Tuning a helical minibinder against a Burkholderiaceae DNA packaging protein

Target sequence: MSAILEMEVTDADLAAMFGMTTRWVRDRAGDGTIARIGRNRYALGDSVQALIAYQTGGDVGEEINKARLRKLNADAARAEHALDVERRKYVLVDDVERAWGHLTMGLQRNLMNVPGRAVLQLLRETDEATWKQKLKAEIVSALEQNKADIFNMTKEDFYDGQDDEIAGD

Starting binder sequence: MSDLTPEERERRRKLAEGAGSIGDLLRGLREHEDEAYDKLRAFLRAKKNDADDETIEEASDALSDIFFEVYDSR

Predicted structure:
Amino acid sequence: MSAILEMEVTDADLAAMFGMTTRWVRDRAGDGTIARIGRNRYALGDSVQALIAYQTGGDVGEEINKARLRKLNADAARAEHALDVERRKYVLVDDVERAWGHLTMGLQRNLMNVPGRAVLQLLRETDEATWKQKLKAEIVSALEQNKADIFNMTKEDFYDGQDDEIAGD
Amino acid sequence: MSDLTPEERERRRKLAEGAGSIGDLLRGLREHEDEAYDKLRAFLRAKKNDADDETIEEASDALSDIFFEVYDSR
């Protein structure tokens, strides 16, 4: 196990890393996002990964999806009536919402792995330009996996099997 | 701050920059969510209507390109 992943840091250290307050960090400990390993002590690797996950959108992605769903439900009801002549061209709000959640969760998962990989590579790197290039490469790799996840999405990933049973769309 | 070695301080700086880059990406995706959502809807419609493979691939690429474009605009 890498020694840096076992480094112990304080709430002030984590706050500085994320541009937040120490209260924000302690709130993340209180809600279970990160774990204290002692009095004001946190494992650096585990805590950074968890805080990135928190910032990257378990909650943010879900809030976006909830707001989008409310709007889409109202719009879909009106649009279904207006689009009957081209009805095979619309998609149910629930299917779009499920697919959106699937993609955003997948992207979040791919990005959560970046700090672990980057820590191992970045610890050995002293050149600033090379360090930044390696970080970018890890983020691009996560985006490439997300592209593959989009391309490989199947009807089963966003249909629950109840709609379109009649038309066979 | 605690008494950190120069190596420990540098490692923390690099992790903070990485976290900031990911946060910036997600913030940019929020700013482009309507466009991404429209591309997703078009992709799902192509799948629902059993469009040919070329049409599905074009719709898939249009969606994924938004994620790359947001990152490259940083």

The target is a DNA packaging protein from Burkholderiaceae, possibly just one domain of it. The site is mostly helical and runs from about target Arg87 to Tyr159, mixing hydrophobic side chains such as Val96, Trp100, Leu111 and Ile150 with charged ones such as Glu128 and Lys155. The 74-residue binder lays a long first helix and a shorter second helix across it. All structures and outcomes here are computed, with no measured affinities behind them. Each mutant is built on, and compared with, the best design so far, the incumbent.

1. E17K/K48L is predicted to destabilize the complex severely. Both positions are on the first helix: binder Glu17 rests against target Trp131 and pairs with Lys132, though it is also near Glu128, while binder Lys48 hydrogen-bonds to the backbone of target Tyr90. Lysine cannot keep that salt bridge, nor leucine a side-chain hydrogen bond. Either could matter, but the mutant has no reliable placement to inspect.

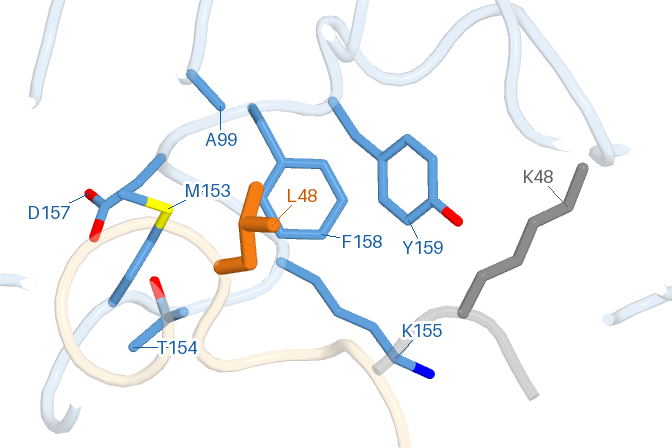
K48L overlaid on the earlier pose near target Met153, Lys155, Phe158 and Tyr159, with the old side chain gray, the new one orange and target residues blue. The close-ups each come from a single predicted structure, whose polar contacts are dashed; the text goes by what most predictions agree on, which may be fewer bonds.

2. A16L/A19L/E33Q leaves predicted affinity about the same. On the first helix, binder Leu19 now reaches target Pro115 and Gln33 meets target Trp100, while position 16 still has no consistent partner. The added contacts bring no net benefit, and the incumbent stays.

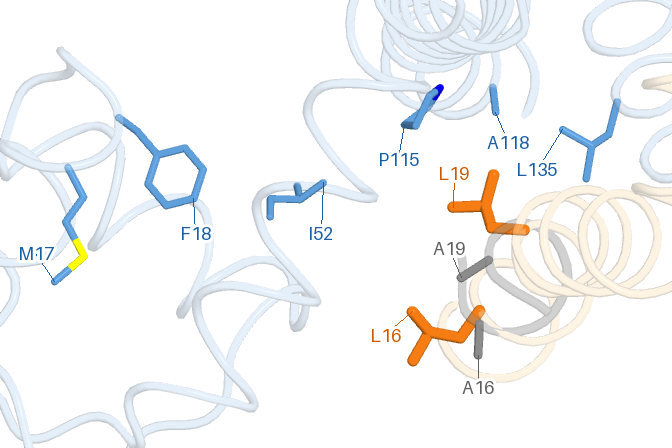
A19L and A16L, shown with target Met17, Phe18, Pro115 and Leu135.

3. N49Y is strongly disfavored by the calculation. Binder Asn49, at the end of the first helix, hydrogen-bonds to the backbone of target Arg88, and with tyrosine there the binder no longer docks convincingly. This single substitution suggests that a small polar side chain suits the position better than a bulky ring, though the exact cause is not visible.

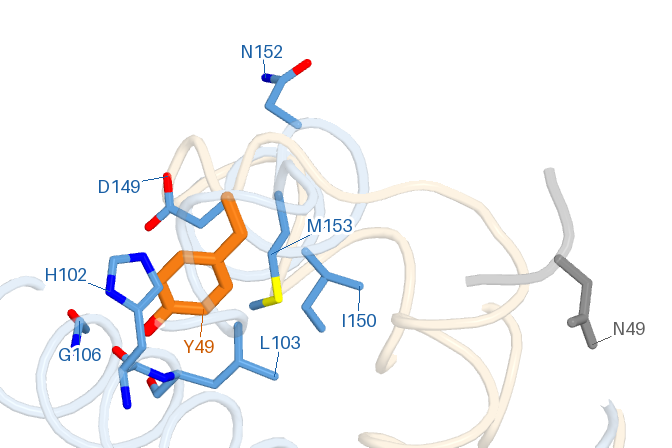
N49Y overlaid on the earlier pose, with target His102, Leu103, Ile150 and Met153.

4. With A16K/S64G, the modelled interface deteriorates. Binder Ser64, in the second helix, sits against target Lys147, whereas glycine only grazes Lys147 and Ile150. Lys16 picks up target Ala16 and Met17, and binder Leu15 also reaches that N-terminal region. Glycine's lost packing and poor helix propensity plausibly outweigh these gains, but neither substitution is tested alone.

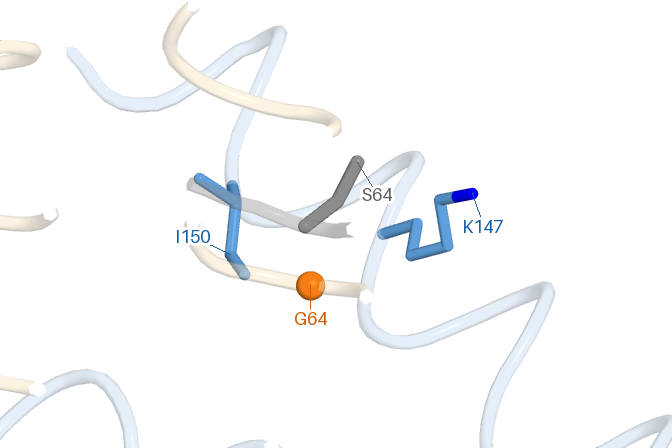
S64G beside target Lys147 and Ile150.

5. L44V makes little difference to the calculation. Binder Leu44, late in the first helix, fills a hydrophobic patch formed by target Val91, Val96, Ala99 and Phe158. Valine gives up Ala99 but keeps the rest, so the patch appears to tolerate a shorter aliphatic side chain. Leucine is retained.

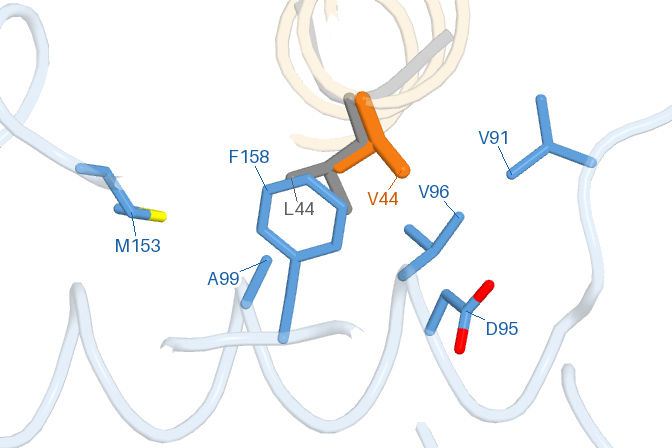
L44V among target Val91, Val96, Ala99 and Phe158.

6. Predicted affinity is lower for R12L/L26N. Position 12 has no regular partner as either residue, and position 26 trades a light touch on target Leu111 for one on Gln108. Near the start of the helix, binder Arg13 loses its salt bridge to target Glu128, and Lys14 its hydrogen bond to the Glu125 backbone. These indirect losses may explain the decline.

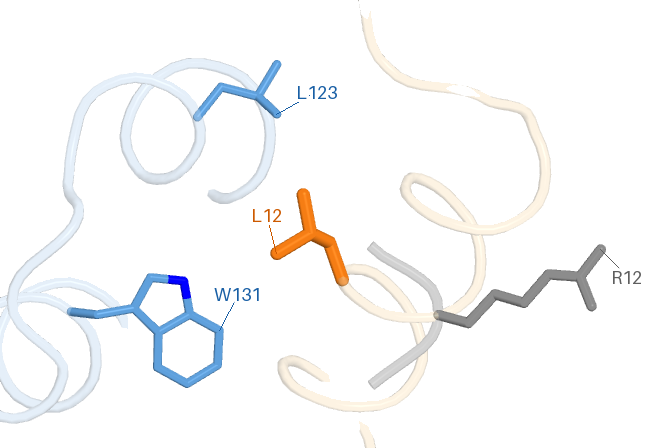
R12L near target Leu123 and Trp131, with the old binder overlaid on the new pose.

7. Y37K is predicted to stabilize the complex. Binder Tyr37, in the first helix, lies against target Val96 and Trp100. Lysine keeps both contacts, presumably through its long hydrocarbon stem, and adds a salt bridge to target Glu97. Binder Arg41 also gains a hydrogen bond to the target Val91 backbone. The likely advantage is adding a complementary charge without giving up packing. This mutant becomes the incumbent.

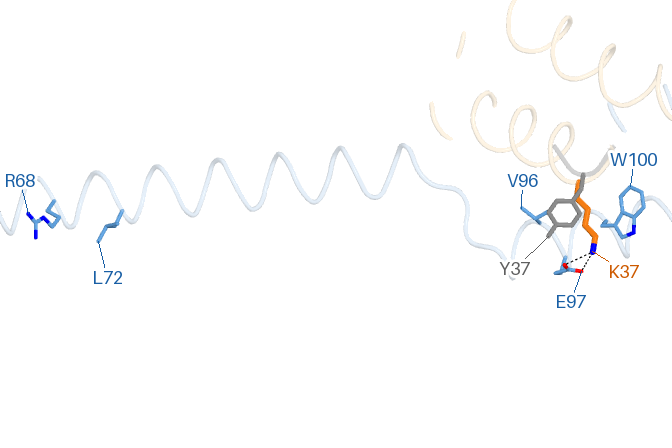
Y37K with target Val96, Glu97 and Trp100.

8. R41N is roughly neutral in the model. One turn along from Lys37, asparagine still touches target Val96 but loses arginine's packing and backbone hydrogen bond at Val91. That hydrogen bond therefore seems dispensable, and is unlikely to be the main reason for the previous gain. Arg41 stays.

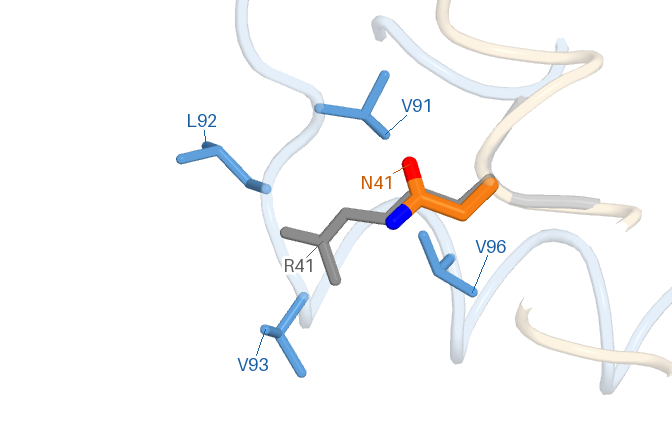
R41N alongside target Val91, Val93 and Val96.

9. L44V, now on the Lys37 background, again leaves predicted affinity essentially unchanged. Binder Val44 holds target Val91 and Phe158 but lets go of Val96 as well as Ala99. The patch seems forgiving about size, although shortening the side chain earns nothing and is not adopted.

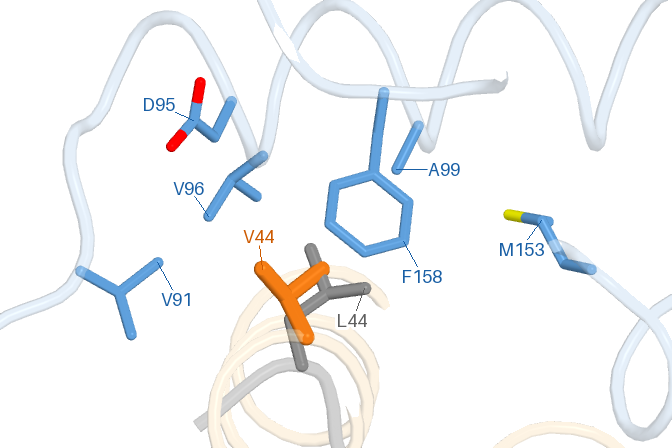
L44V in the Lys37 background, with target Val91, Val96, Ala99 and Phe158.

10. The modelled interface holds steady with S21T. Serine and threonine at this first-helix position both just brush target Leu135 and Ile139, so the extra methyl adds no real packing. A salt bridge from binder Glu17 to target Lys132 reappears, but the incumbent is not displaced.

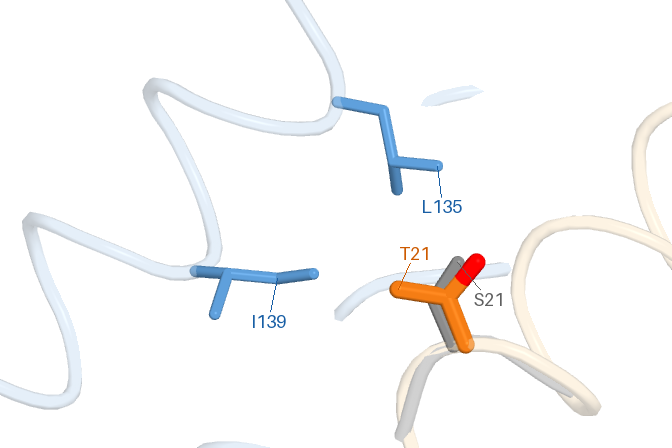
S21T next to target Leu135 and Ile139.

11. L15Y/I22V/I66F is favored by the calculation. Binder Tyr15 keeps leucine's contacts with target Pro115 and Val119 and extends to Gly116, Leu5, Leu44 and Val48. Val22 retains target Leu111 and Val114, exchanging Pro115 for Ile52, while position 66, on the second helix, has no stable target contact before or after. Binder Arg12 also forms a salt bridge with target Asp13. The broad reach of the tyrosine ring is an appealing explanation, but the substitutions are not separated. All three enter the incumbent.

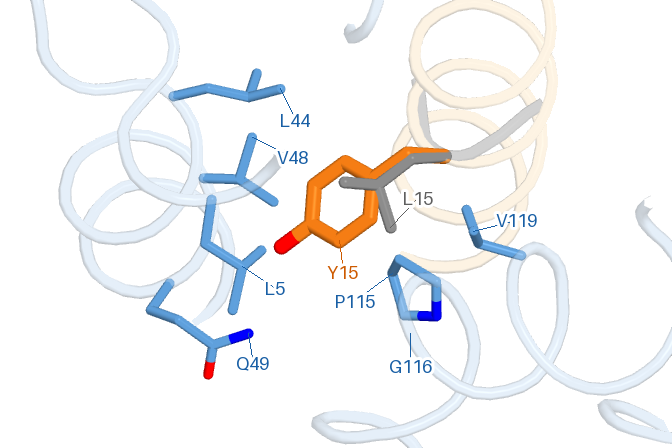
L15Y with target Leu5, Leu44, Val48, Pro115 and Val119, the old binder overlaid on the new pose.

12. Y71F is neither favored nor disfavored by the calculation. Near the end of the second helix, phenylalanine keeps the tyrosine's contacts with target Lys136, Ile139 and Leu143 and adds Val140. The ring appears to do the work here, with little help from the hydroxyl. Tyr71 remains.

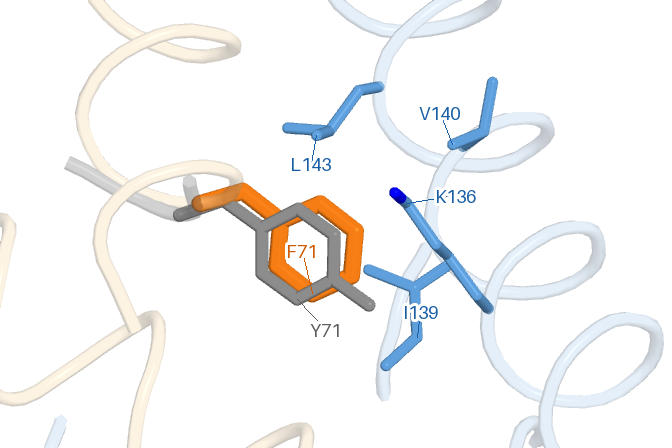
Y71F against target Lys136, Ile139, Val140 and Leu143.

13. Predicted affinity hardly moves with E57R. In the incumbent, Glu57 on the second helix has no persistent partner, whereas arginine lies against target Phe151, as binder Ser60 now does too. Arginine often pairs well with aromatic rings, but here that does not earn it a place.

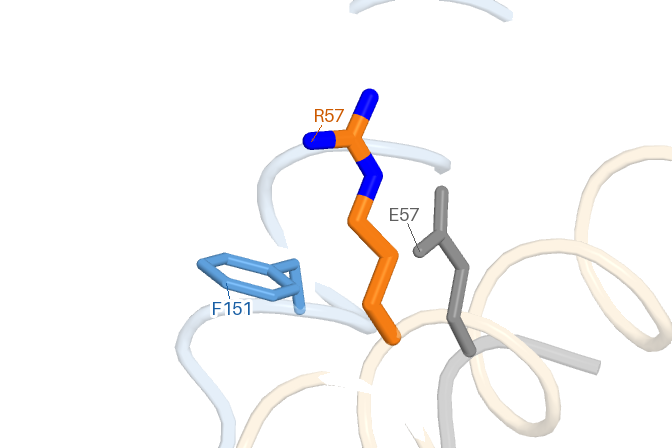
E57R beside target Phe151.

14. With G18A/R74Q, the modelled interface improves. Binder Gly18 only skims target Val114, Pro115 and Leu135, while alanine's methyl settles against Pro115 and Leu135. Binder Glu17 gains a hydrogen bond to target Trp131, though a few contacts with the target's N-terminal region fade. Terminal position 74 makes no lasting contact either way. Alanine, which fills a small gap and favors helix, is the likelier contributor, but it is not tested alone. Both substitutions are carried forward.

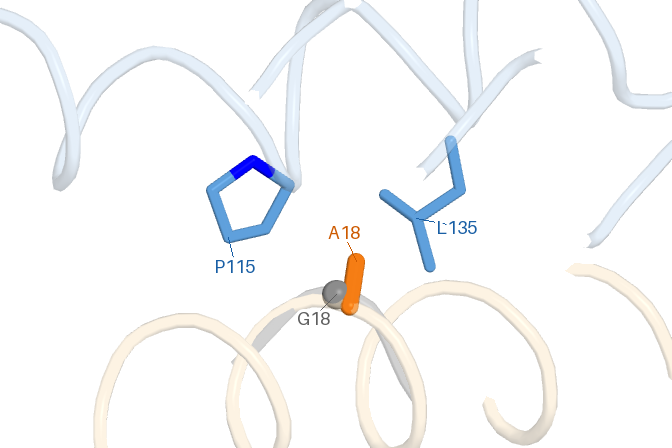
G18A with target Pro115 and Leu135.

15. E10R/F67L is disfavored by the calculation. Binder Phe67, on the second helix, spans target Trp100, Leu107 and Ile150; leucine makes only glancing contact with Leu103, Leu143 and Asn146. Arg10 removes a like-charge pairing with target Glu128 but loosens the packing on Leu123, and binder Arg13 loses its Glu128 salt bridge. An underfilled hydrophobic site, a disturbed start to the first helix, or both could be responsible.

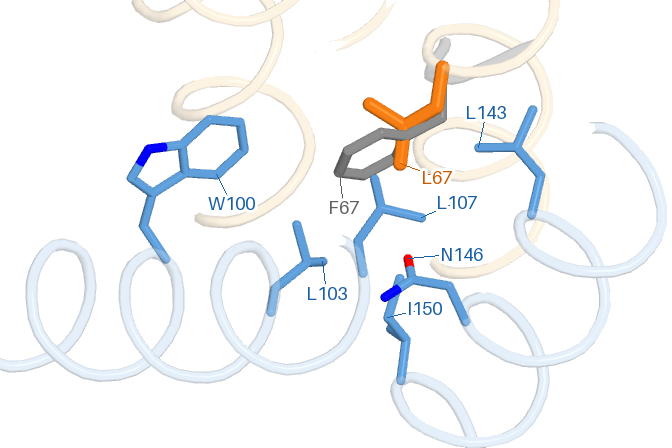
F67L with target Trp100, Leu103, Leu107, Leu143 and Ile150.

16. Predicted affinity is far lower for K14A/A18W/F67N. Binder Ala14 still touches target Trp131 but loses lysine's hydrogen bonds to the backbone of Leu122, Leu123 and Glu125. Asn67 puts a small polar group in a hydrophobic site and scarcely engages it. Trp18 actually gains contacts, including target Leu111 and Met112, yet its bulk may shift the helix, since the salt bridge between binder Arg13 and target Glu128 disappears. Any of the three could contribute.

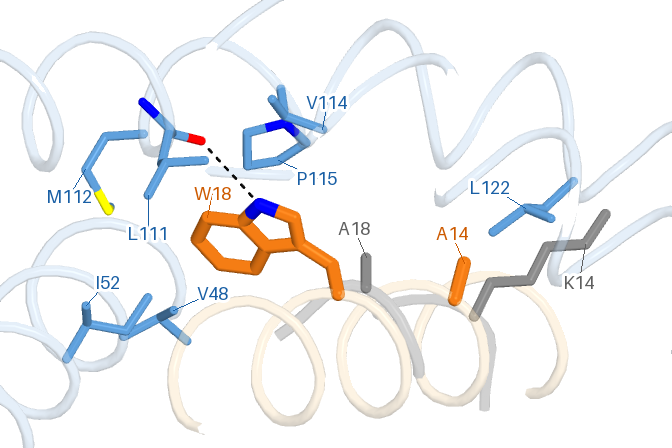
K14A and A18W with target Leu111, Met112, Pro115 and Leu122, the old binder overlaid on the new pose.

17. A18I/L25V/R41T is predicted to destabilize the complex. Binder Ile18 leaves target Pro115 for Leu122 and Trp131 while keeping Leu135, and binder Glu7, Glu10 and Arg11 lose packing on target Leu123 or Val119. Val25 keeps target Leu111 but no longer reaches Leu143. Thr41 loses the hydrogen bond to target Val91, a loss tolerated in R41N. That points, tentatively, to crowding at 18 or reduced packing at 25.

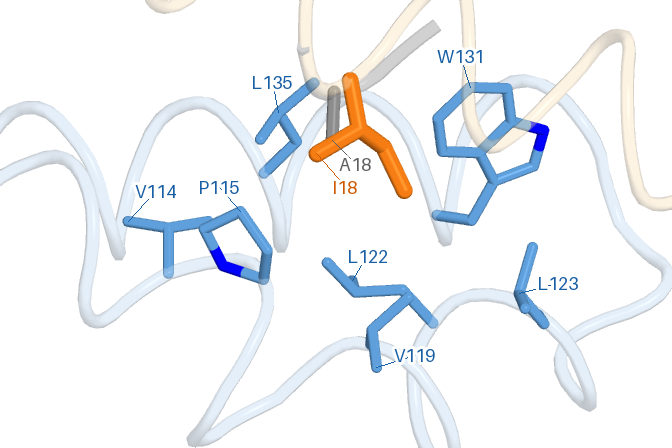
A18I among target Pro115, Leu122, Trp131 and Leu135.

18. E57I has no appreciable effect on predicted affinity. Like the glutamate it replaces, binder Ile57 is only in marginal contact with target Phe151. Acidic, basic and hydrophobic residues all fare similarly here, which suggests a peripheral position. The incumbent stands.

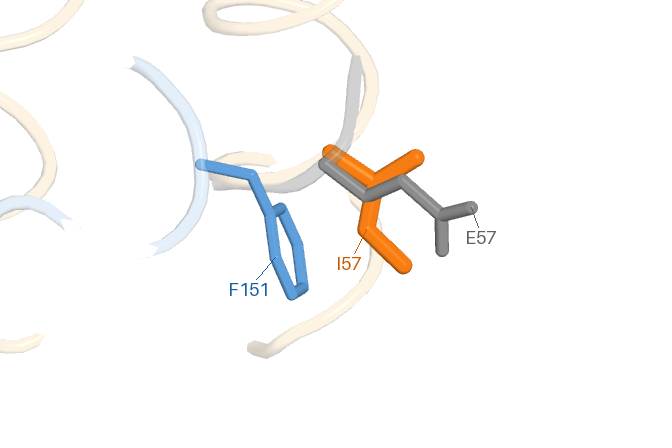
E57I near target Phe151.

The best design overall is mutant 14, which carries L15Y/G18A/I22V/Y37K/I66F/R74Q. The calculation favors it over the start by a large margin and models its interface with confidence.

Final binder sequence: MSDLTPEERERRRKYAEAAGSVGDLLRGLREHEDEAKDKLRAFLRAKKNDADDETIEEASDALSDFFFEVYDSQ

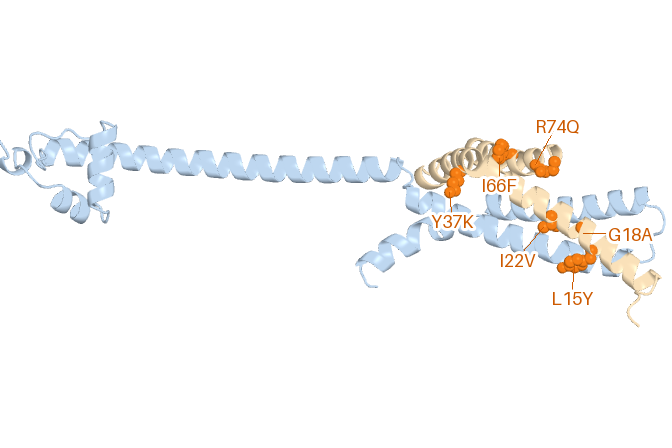
The whole final complex, with the target pale blue, the binder pale orange and side chains that differ from the start as orange spheres.

For this target, the predictions favor broad hydrophobic coverage bordered by well-placed polar groups. The clearest single lesson is lysine at binder 37, which packs on target Val96 and Trp100 while pairing with Glu97. Around target Leu111 to Val119, the favored combination is a large aromatic at binder 15, alanine at 18 and aliphatic residues at 22 and 25, although that evidence comes from grouped substitutions. Binder 44 does equally well with leucine or valine against target Val91 and Phe158. On the second helix, the models favor keeping phenylalanine at 67 against target Trp100, Leu107 and Ile150, and either aromatic tested at 71.

The polar residues that appear worth preserving are binder Arg13, Lys14 and Glu17, facing target Leu122 to Lys132, and Lys48 and Asn49 at the far end of the first helix, near target Arg87 to Tyr90. Positions 21, 41 and 57 show some freedom. The predictions argue directly against tyrosine at 49 and, less directly, against bulky residues at 18, glycine at 64 and smaller or polar residues at 67. Extra contacts alone do not reliably raise predicted affinity, particularly when existing ones are lost along the way.